Researcher: The binder covers a mostly helical surface of the flagellar basal-body rod protein FlgC, where hydrophobic patches lie among polar side chains.

The target sequence is MPSLMNIFDVAGSAMSAQSERLNVTASNLANADSTTGPDGQPYKAKQVVFAVNPLGGARTASGQQVGGVRVTGVVDDPTPMKTTYDPSNPAANSDGYVTMPNVDPVQEMVNMISASRSYQANVETLNTAKNLMLKTLTIGT

The starting minibinder is DDDDDDAKKAIKKLKKLNKKSQKLLEKAQKKVDKGDPDDAEEIYELLEKLIILIIAQTAPIAIILIAASQ

Predicted starting complex, target first:
């Protein structure tokens, strides 16, 4: 019972990390065609940075260690910005190239749908598991 | 084995882990519905395994979302 509560805490941190990643992916999708960000620079895709602590986390009843994960920040994605040849575009440089955000909207949508589906399933499953645990306490008493 | 396959492999692993998670949830649900106090320890073991599978999905989801950022 106490080890199950620790594993719930690890799962909760994992869901929080996934929610943050989904929010960043949604922001990238919303800005996929933006040539100008709020500061006058092309929008730079962002990603969530997390730390894995192999010595931390929870242990199962069998003693198997379950790794700890936490979100440490949100940073700019180092992927180079996309450059498109479009000399008629007023934002084009002297060579006819427009600097675009480093976001591929089709790829973002596919990956976001996959991650969102799994996140939603995990949240529902975790809520159901919590309810089953509480019901089992009632049965055992 | 393709260099662009990391996201595809992660999606396959995610589907497998999700399927295992649903089977464990269903099994735990059935035992709770039965209401036998002698099953309480087994129910806790099933729920522990289930939560471990949810945590195990963190890595493939991260790989998919990182691929979405590129």
């Amino acid at each position: 019972m106490p080890s199950l509560m620790n594993i719930f805490d690890v799962a909760g941190s994992a869901m929080s990390a996934q929610s943050e990643r989904l929010n960043v992916t949604a922001s990238n999708l919303a800005n996929a065609d933006s040539t100008t960000g709020p500061d006058g620079q092309p929008y730079k895709a962002k990603q969530v940075v997390f730390a894995v602590n192999p010595l931390g986390g929870a242990r199962t009843a069998s003693g198997q260690q379950v790794g700890g994960v936490r979100v440490t920040g949100v940073v700019d994605d180092p992927t180079p910005m996309k450059t498109t040849y479009d000399p008629s575009n007023p934002a084009a440089n002297s060579d006819g190239y427009v600097t675009m955000p480093n976001v591929d909207p089709v790829q973002e949508m596919v990956n976001m749908i996959s991650a969102s589906r799994s996140y939603q399933a995990n949240v529902e499953t975790l809520n159901t598991a919590k309810n089953l645990m509480l019901k089992t306490l009632t049965i055992g008493t | 084995d393709d260099d662009d396959d990391d996201a595809k492999k992660a999606i396959k692993k995610l589907k497998k882990l999700n399927k295992k998670s649903q089977k464990l949830l269903e099994k735990a649900q059935k035992k709770v519905d039965k209401g036998d106090p002698d099953d309480a320890e087994e129910i806790y073991e099933l729920l522990e395994k289930l939560i471990i599978l949810i945590i195990a999905q963190t890595a493939p989801i991260a790989i998919i979302l990182i691929a979405a950022s590129q």

How does it sit there?

Modeller: Its second helix runs along that surface and makes most of the contacts, with the first helix alongside. Every structure and binding change here comes from computational prediction, with nothing measured at the bench. Replacements are always in the binder, and each mutant is compared with the reference, the best design so far.

Researcher: What happens with L25→S and A68→N? L25 rests on the target's T125 and T128, and A68 on its E108 and N111.

Modeller: This mutant is expected to be a weaker binder, so the starting design remains the reference. No reliable pose emerges. Both replacements put polar groups where nonpolar ones meet the target, which may be the cost, but their effects cannot be separated.

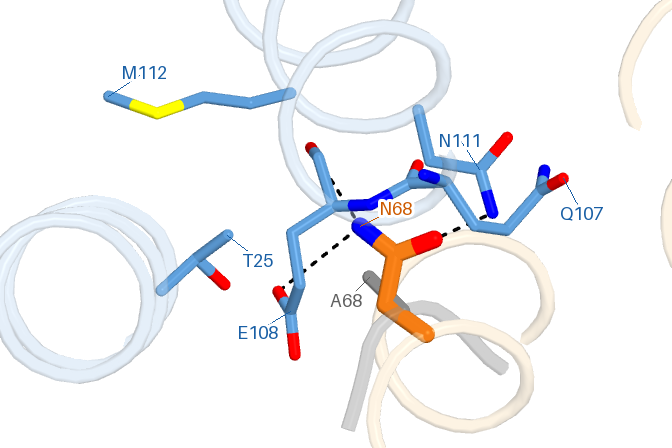
A68→N near target T25, E108, N111 and M112, with the old side chain gray, the new one orange and target residues blue. The close-ups each come from a single predicted structure, whose polar contacts are dashed; the description keeps to bonds found in a majority of the models.

Researcher: What about A62→D with A68→I? A62 only grazes the target's Q18 and R21, while A68 lies against E108 and N111.

Modeller: The pair is expected to give a stronger binder, and this becomes the reference. D62 hydrogen-bonds to target Q18 and forms a salt bridge with R21. I68 keeps alanine's partners and also reaches target T25 and M112. Charge pairing and fuller nonpolar contact could each help, apparently outweighing lost hydrogen bonds to target T125 and S118.

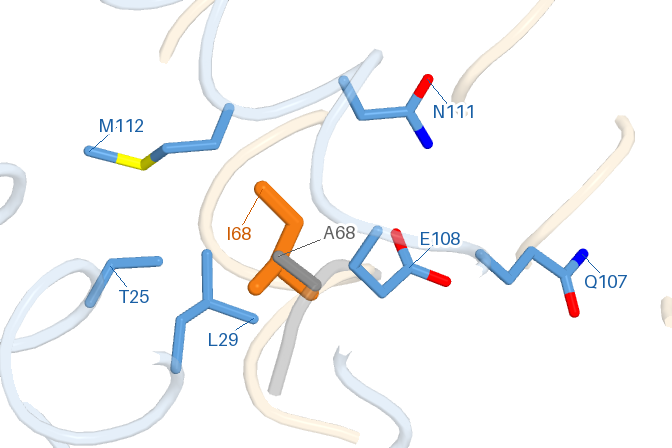
A68→I among target T25, E108, N111 and M112.

Researcher: And A40→K with I51→V? A40 scarcely reaches target T136, and I51 sits against target I7, F8 and L126.

Modeller: This one is expected to be a stronger binder, so the new reference carries K40 and V51 along with D62 and I68. K40 lies along target T136 and I139 and hydrogen-bonds to their backbone. V51 keeps the same partners with less bulk. Lysine's reach offers a plausible explanation, though an easier fit for valine may contribute.

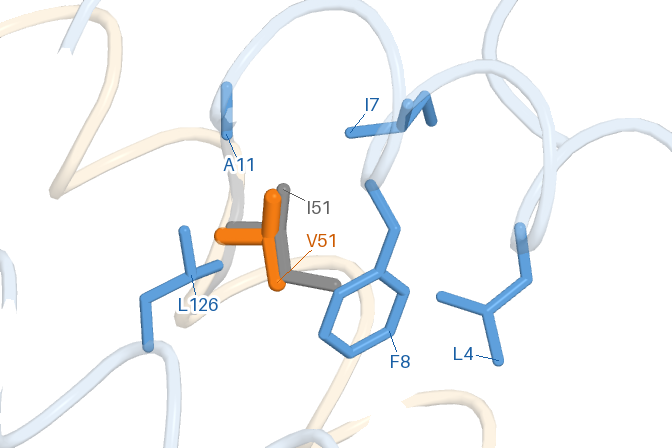
I51→V beside target I7, F8 and L126.

Researcher: How do G35→L and I54→W fare? G35 is a loop residue just brushing target I139, and I54 nestles among target M15, N122, T125 and L126.

Modeller: A much weaker binder is expected, and the reference stands. There is no dependable pose to inspect. Tryptophan may be too large for a site that isoleucine already fills, or the loop may need glycine's backbone freedom.

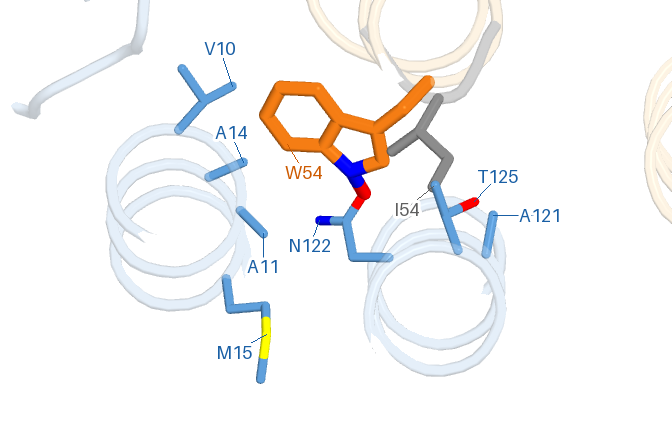
I54→W with target A11, A14, M15, N122 and T125.

Researcher: Suppose I54→V comes with L47→F. I54 has those same partners, and L47 touches target A129, L132 and M133.

Modeller: The mutant is expected to be a far weaker binder and is set aside. F47 adds contact with target L4 and F8, but V54 loses T125 and L126, and the binder's V51 also leaves L126. Valine may underfill its site, or the phenyl ring may prop the helices apart.

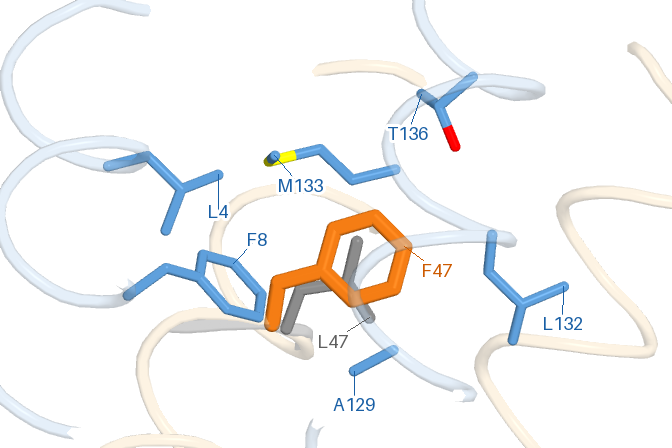
L47→F amid target L4, F8, A129, L132 and M133.

Researcher: What of K20→E and T58→A? K20 has no lasting partner, while T58 leans on target Q18 and shares a backbone hydrogen bond with it.

Modeller: Together they are expected to make a much weaker binder, so neither is kept. E20 still has no regular partner, and A58 hardly meets Q18, with the hydrogen bond gone. That loss is the more direct explanation, although reversing a charge could also affect the binder's own helix.

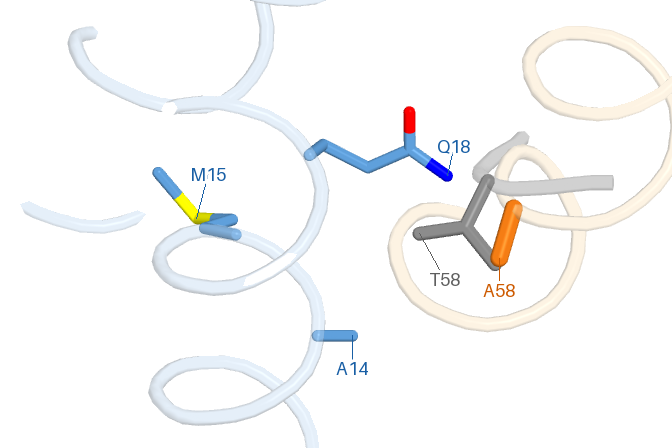
T58→A next to target A14, M15 and Q18.

Researcher: Take I11→L and Q29→E. I11 contacts target S114, and Q29 contacts target L132.

Modeller: This is expected to be about as strong a binder as the reference, which stays in place. L11 only skims target N111 and S114, while E29 still lies on L132. Glutamate has nearly glutamine's shape, which probably preserves that contact.

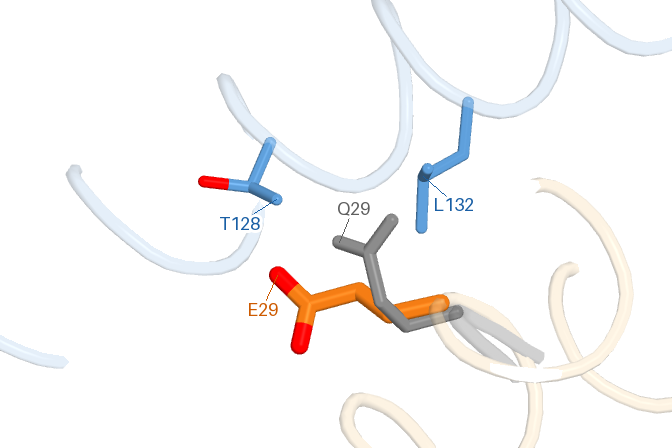
Q29→E by target T128 and L132.

Researcher: How about L25→T and I68→Y? L25 now rests on target T128, and I68 spans target T25, E108, N111 and M112.

Modeller: Expect a much weaker binder, leaving the reference unchanged. T25 of the binder makes only glancing contacts, and Y68 keeps target E108 and M112 but loses the rest. The binder's Q22 also gives up its hydrogen bond to target T125. Threonine may be too short, and a flat ring may fit less well than isoleucine's branched chain.

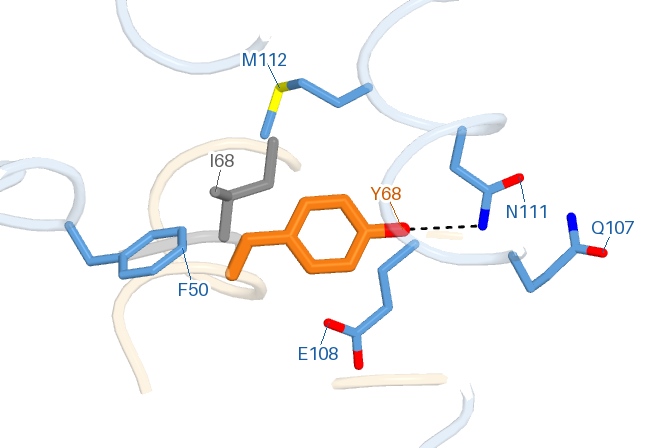
I68→Y near target E108, N111 and M112, with the old binder overlaid on the new pose.

Researcher: And K40→E with I68→A? K40 hydrogen-bonds to the backbone of target T136 and I139, while I68 covers the patch around M112.

Modeller: The result is expected to be a far weaker binder and is not carried forward. E40 retains only contact with T136, and A68 has just a backbone hydrogen bond to target E108. A carboxylate cannot donate hydrogen bonds as lysine does, and alanine covers less surface, so both ends of the helix probably loosen.

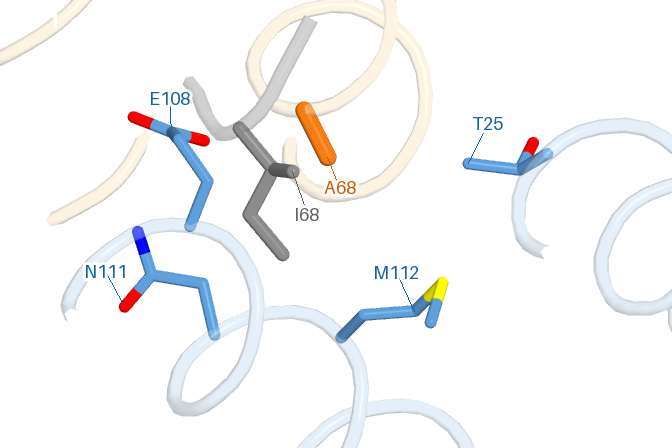
I68→A with target T25, E108, N111 and M112.

Researcher: What do G35→S and I61→N do? G35 lightly touches target I139, and I61 lies between target Q18 and S118.

Modeller: They are expected to yield a much weaker binder, and the reference holds. S35 still just brushes I139, but N61 finds no stable partner and the pose moves, costing the binder's Q57 its hydrogen bond to target N122. Isoleucine's nonpolar bulk seems useful even between polar residues, though losing the loop glycine may matter too.

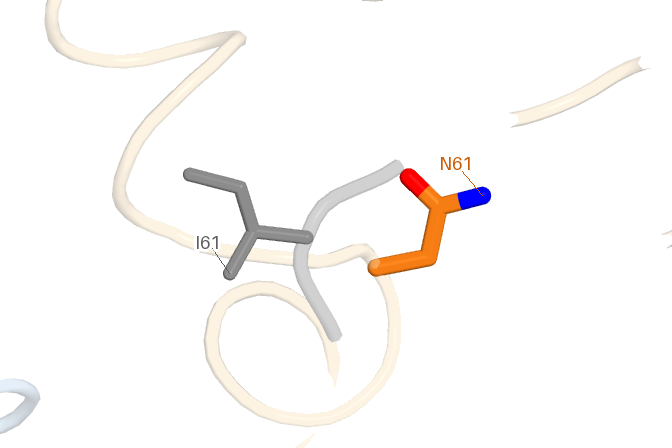
I61→N with the old binder overlaid on the new pose and no target residue near enough to draw.

Researcher: Consider Y44→F with I68→A. Y44 meets target M1, L4 and T136, and I68 reaches from target T25 to M112.

Modeller: This mutant is expected to be a weaker binder, so it is dropped. F44 exchanges L4 for target L137, and A68 touches only E108 and N111. The ring still finds hydrophobic partners, so the smaller side chain at 68 is a likely cause, without being isolated.

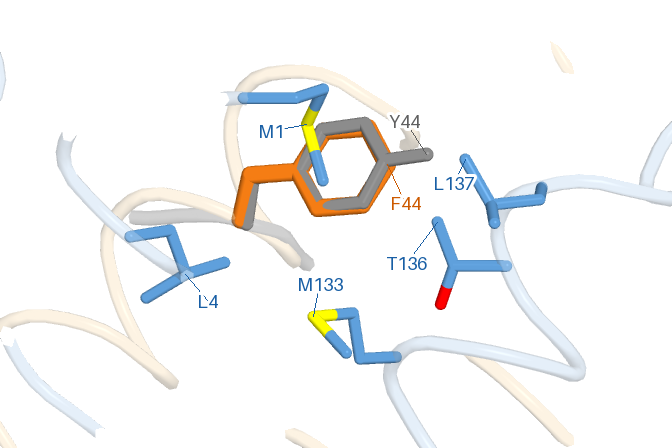
Y44→F among target M1, L4, T136 and L137.

Researcher: What about V51→I and A67→F? V51 touches target I7, F8 and L126, while A67 is at the fringe of target E108.

Modeller: A far weaker binder is expected, and the reference stays. I51 keeps I7 and F8 but misses L126, and F67 gains no real contact. Isoleucine does reach L126 in an earlier reference, so its size alone is a doubtful cause. The contacts do not explain so large a drop.

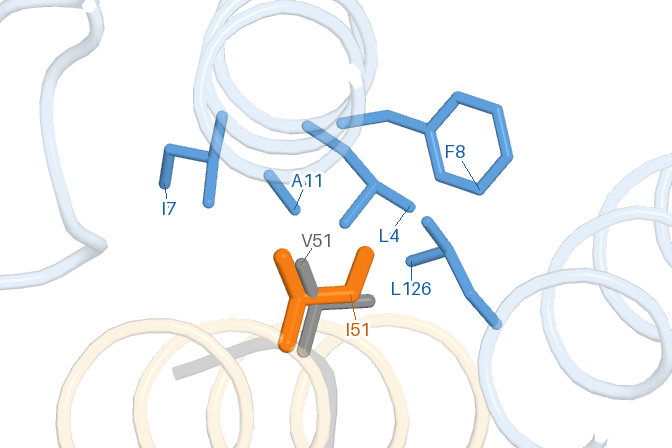
V51→I beside target I7, F8 and L126.

Researcher: And Y44→L paired with I68→A? Again Y44 starts against target M1, L4 and T136, and I68 against the M112 patch.

Modeller: It is expected to be a weaker binder and is not retained. L44 keeps only T136, and A68 loses target T25 and M112. Leucine and phenylalanine at 44 give similar outcomes despite different contacts, which suggests the shared I68→A matters, though both also lack tyrosine's hydroxyl.

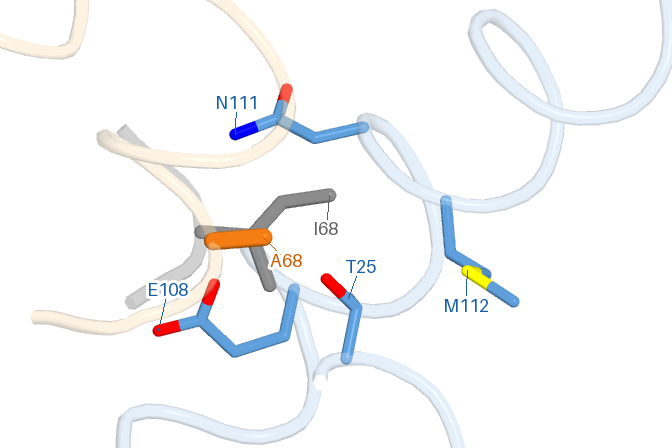
I68→A facing target T25, E108, N111 and M112.

Researcher: How do L14→F and D62→E turn out? L14 rests on target S118, while D62 hydrogen-bonds to target Q18 and pairs with R21.

Modeller: This is expected to be a much weaker binder, so the reference is unchanged. F14 spreads onto target A115 and Y119. E62 keeps the salt bridge but loses the bond to Q18 and its snug contact with R21. Charge alone may not suffice at 62, or the new ring may disturb neighbouring contacts.

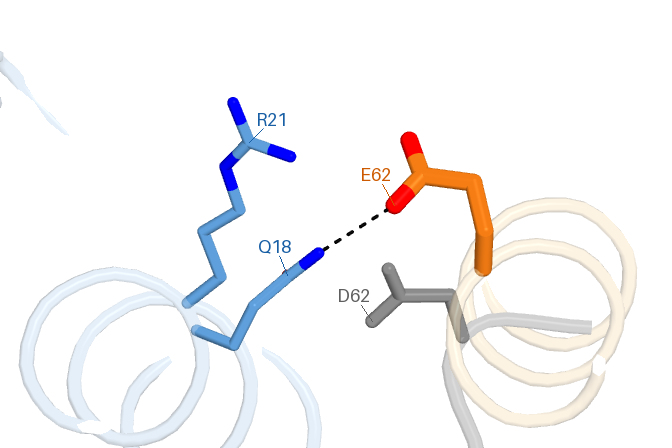
D62→E with target Q18 and R21.

Researcher: What happens with D36→R and Q57→Y? D36, in the loop, grazes target I139, and Q57 hydrogen-bonds to target N122.

Modeller: The pair is expected to make a far weaker binder and is discarded. R36 remains marginal, and Y57 touches N122 without the hydrogen bond. Nearby, the binder's I54 loses target M15. Tyrosine probably cannot reproduce the fit between two amides, although the loop's charge reversal could contribute.

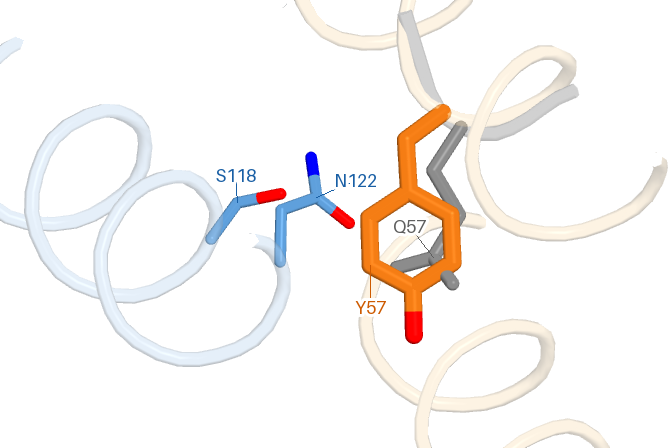
Q57→Y near target S118 and N122.

Researcher: And N18→S with I64→E? The binder's N18 scarcely meets target A121, while I64 sits on target N111 and A115.

Modeller: Expect a much weaker binder here, with the reference staying as it is. S18 remains peripheral, E64 holds no consistent contact, and the binder shifts on the target. Placing a carboxylate against a small, uncharged patch is the likelier cause, since it must shed water without gaining an opposite charge.

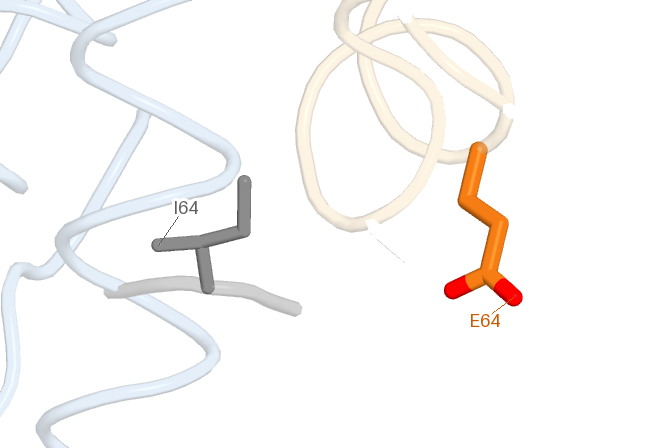
I64→E with the old binder overlaid on the new pose and no target residue within drawing range.

Researcher: Which design comes out best overall?

Modeller: The one carrying A40→K, I51→V, A62→D and A68→I. It is expected to be a much stronger binder than the start, and its interface is predicted with confidence.

Its sequence is DDDDDDAKKAIKKLKKLNKKSQKLLEKAQKKVDKGDPDDKEEIYELLEKLVILIIAQTAPIDIILIAISQ

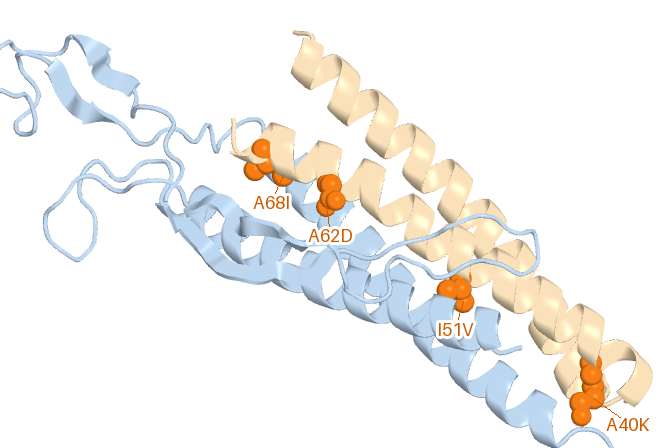
The whole final complex, with the target pale blue, the binder pale orange and side chains that differ from the start as orange spheres.

Researcher: So what does this target want from a binder?

Modeller: Replacements come in pairs, so each preference is an inference. The predictions favor an aliphatic stripe along the binder's second helix: L47, V51 and I54 against the target surface around F8, L126 and M133, then I61, I64 and I68 running toward target M112. The binder's Y44 covers the target's N-terminal residues, and L14 and L25 add support from the first helix.

They also favor polar side chains of the right reach: K40 for the backbone of target T136 and I139, Q57 for N122, T58 for Q18, and D62 for Q18 and R21. Binder positions 11 and 29 appear to tolerate conservative changes. The predictions argue against new aromatic rings in the stripe, smaller residues at 54 or 68, polar or charged ones at 61 or 64, and an acid at 40.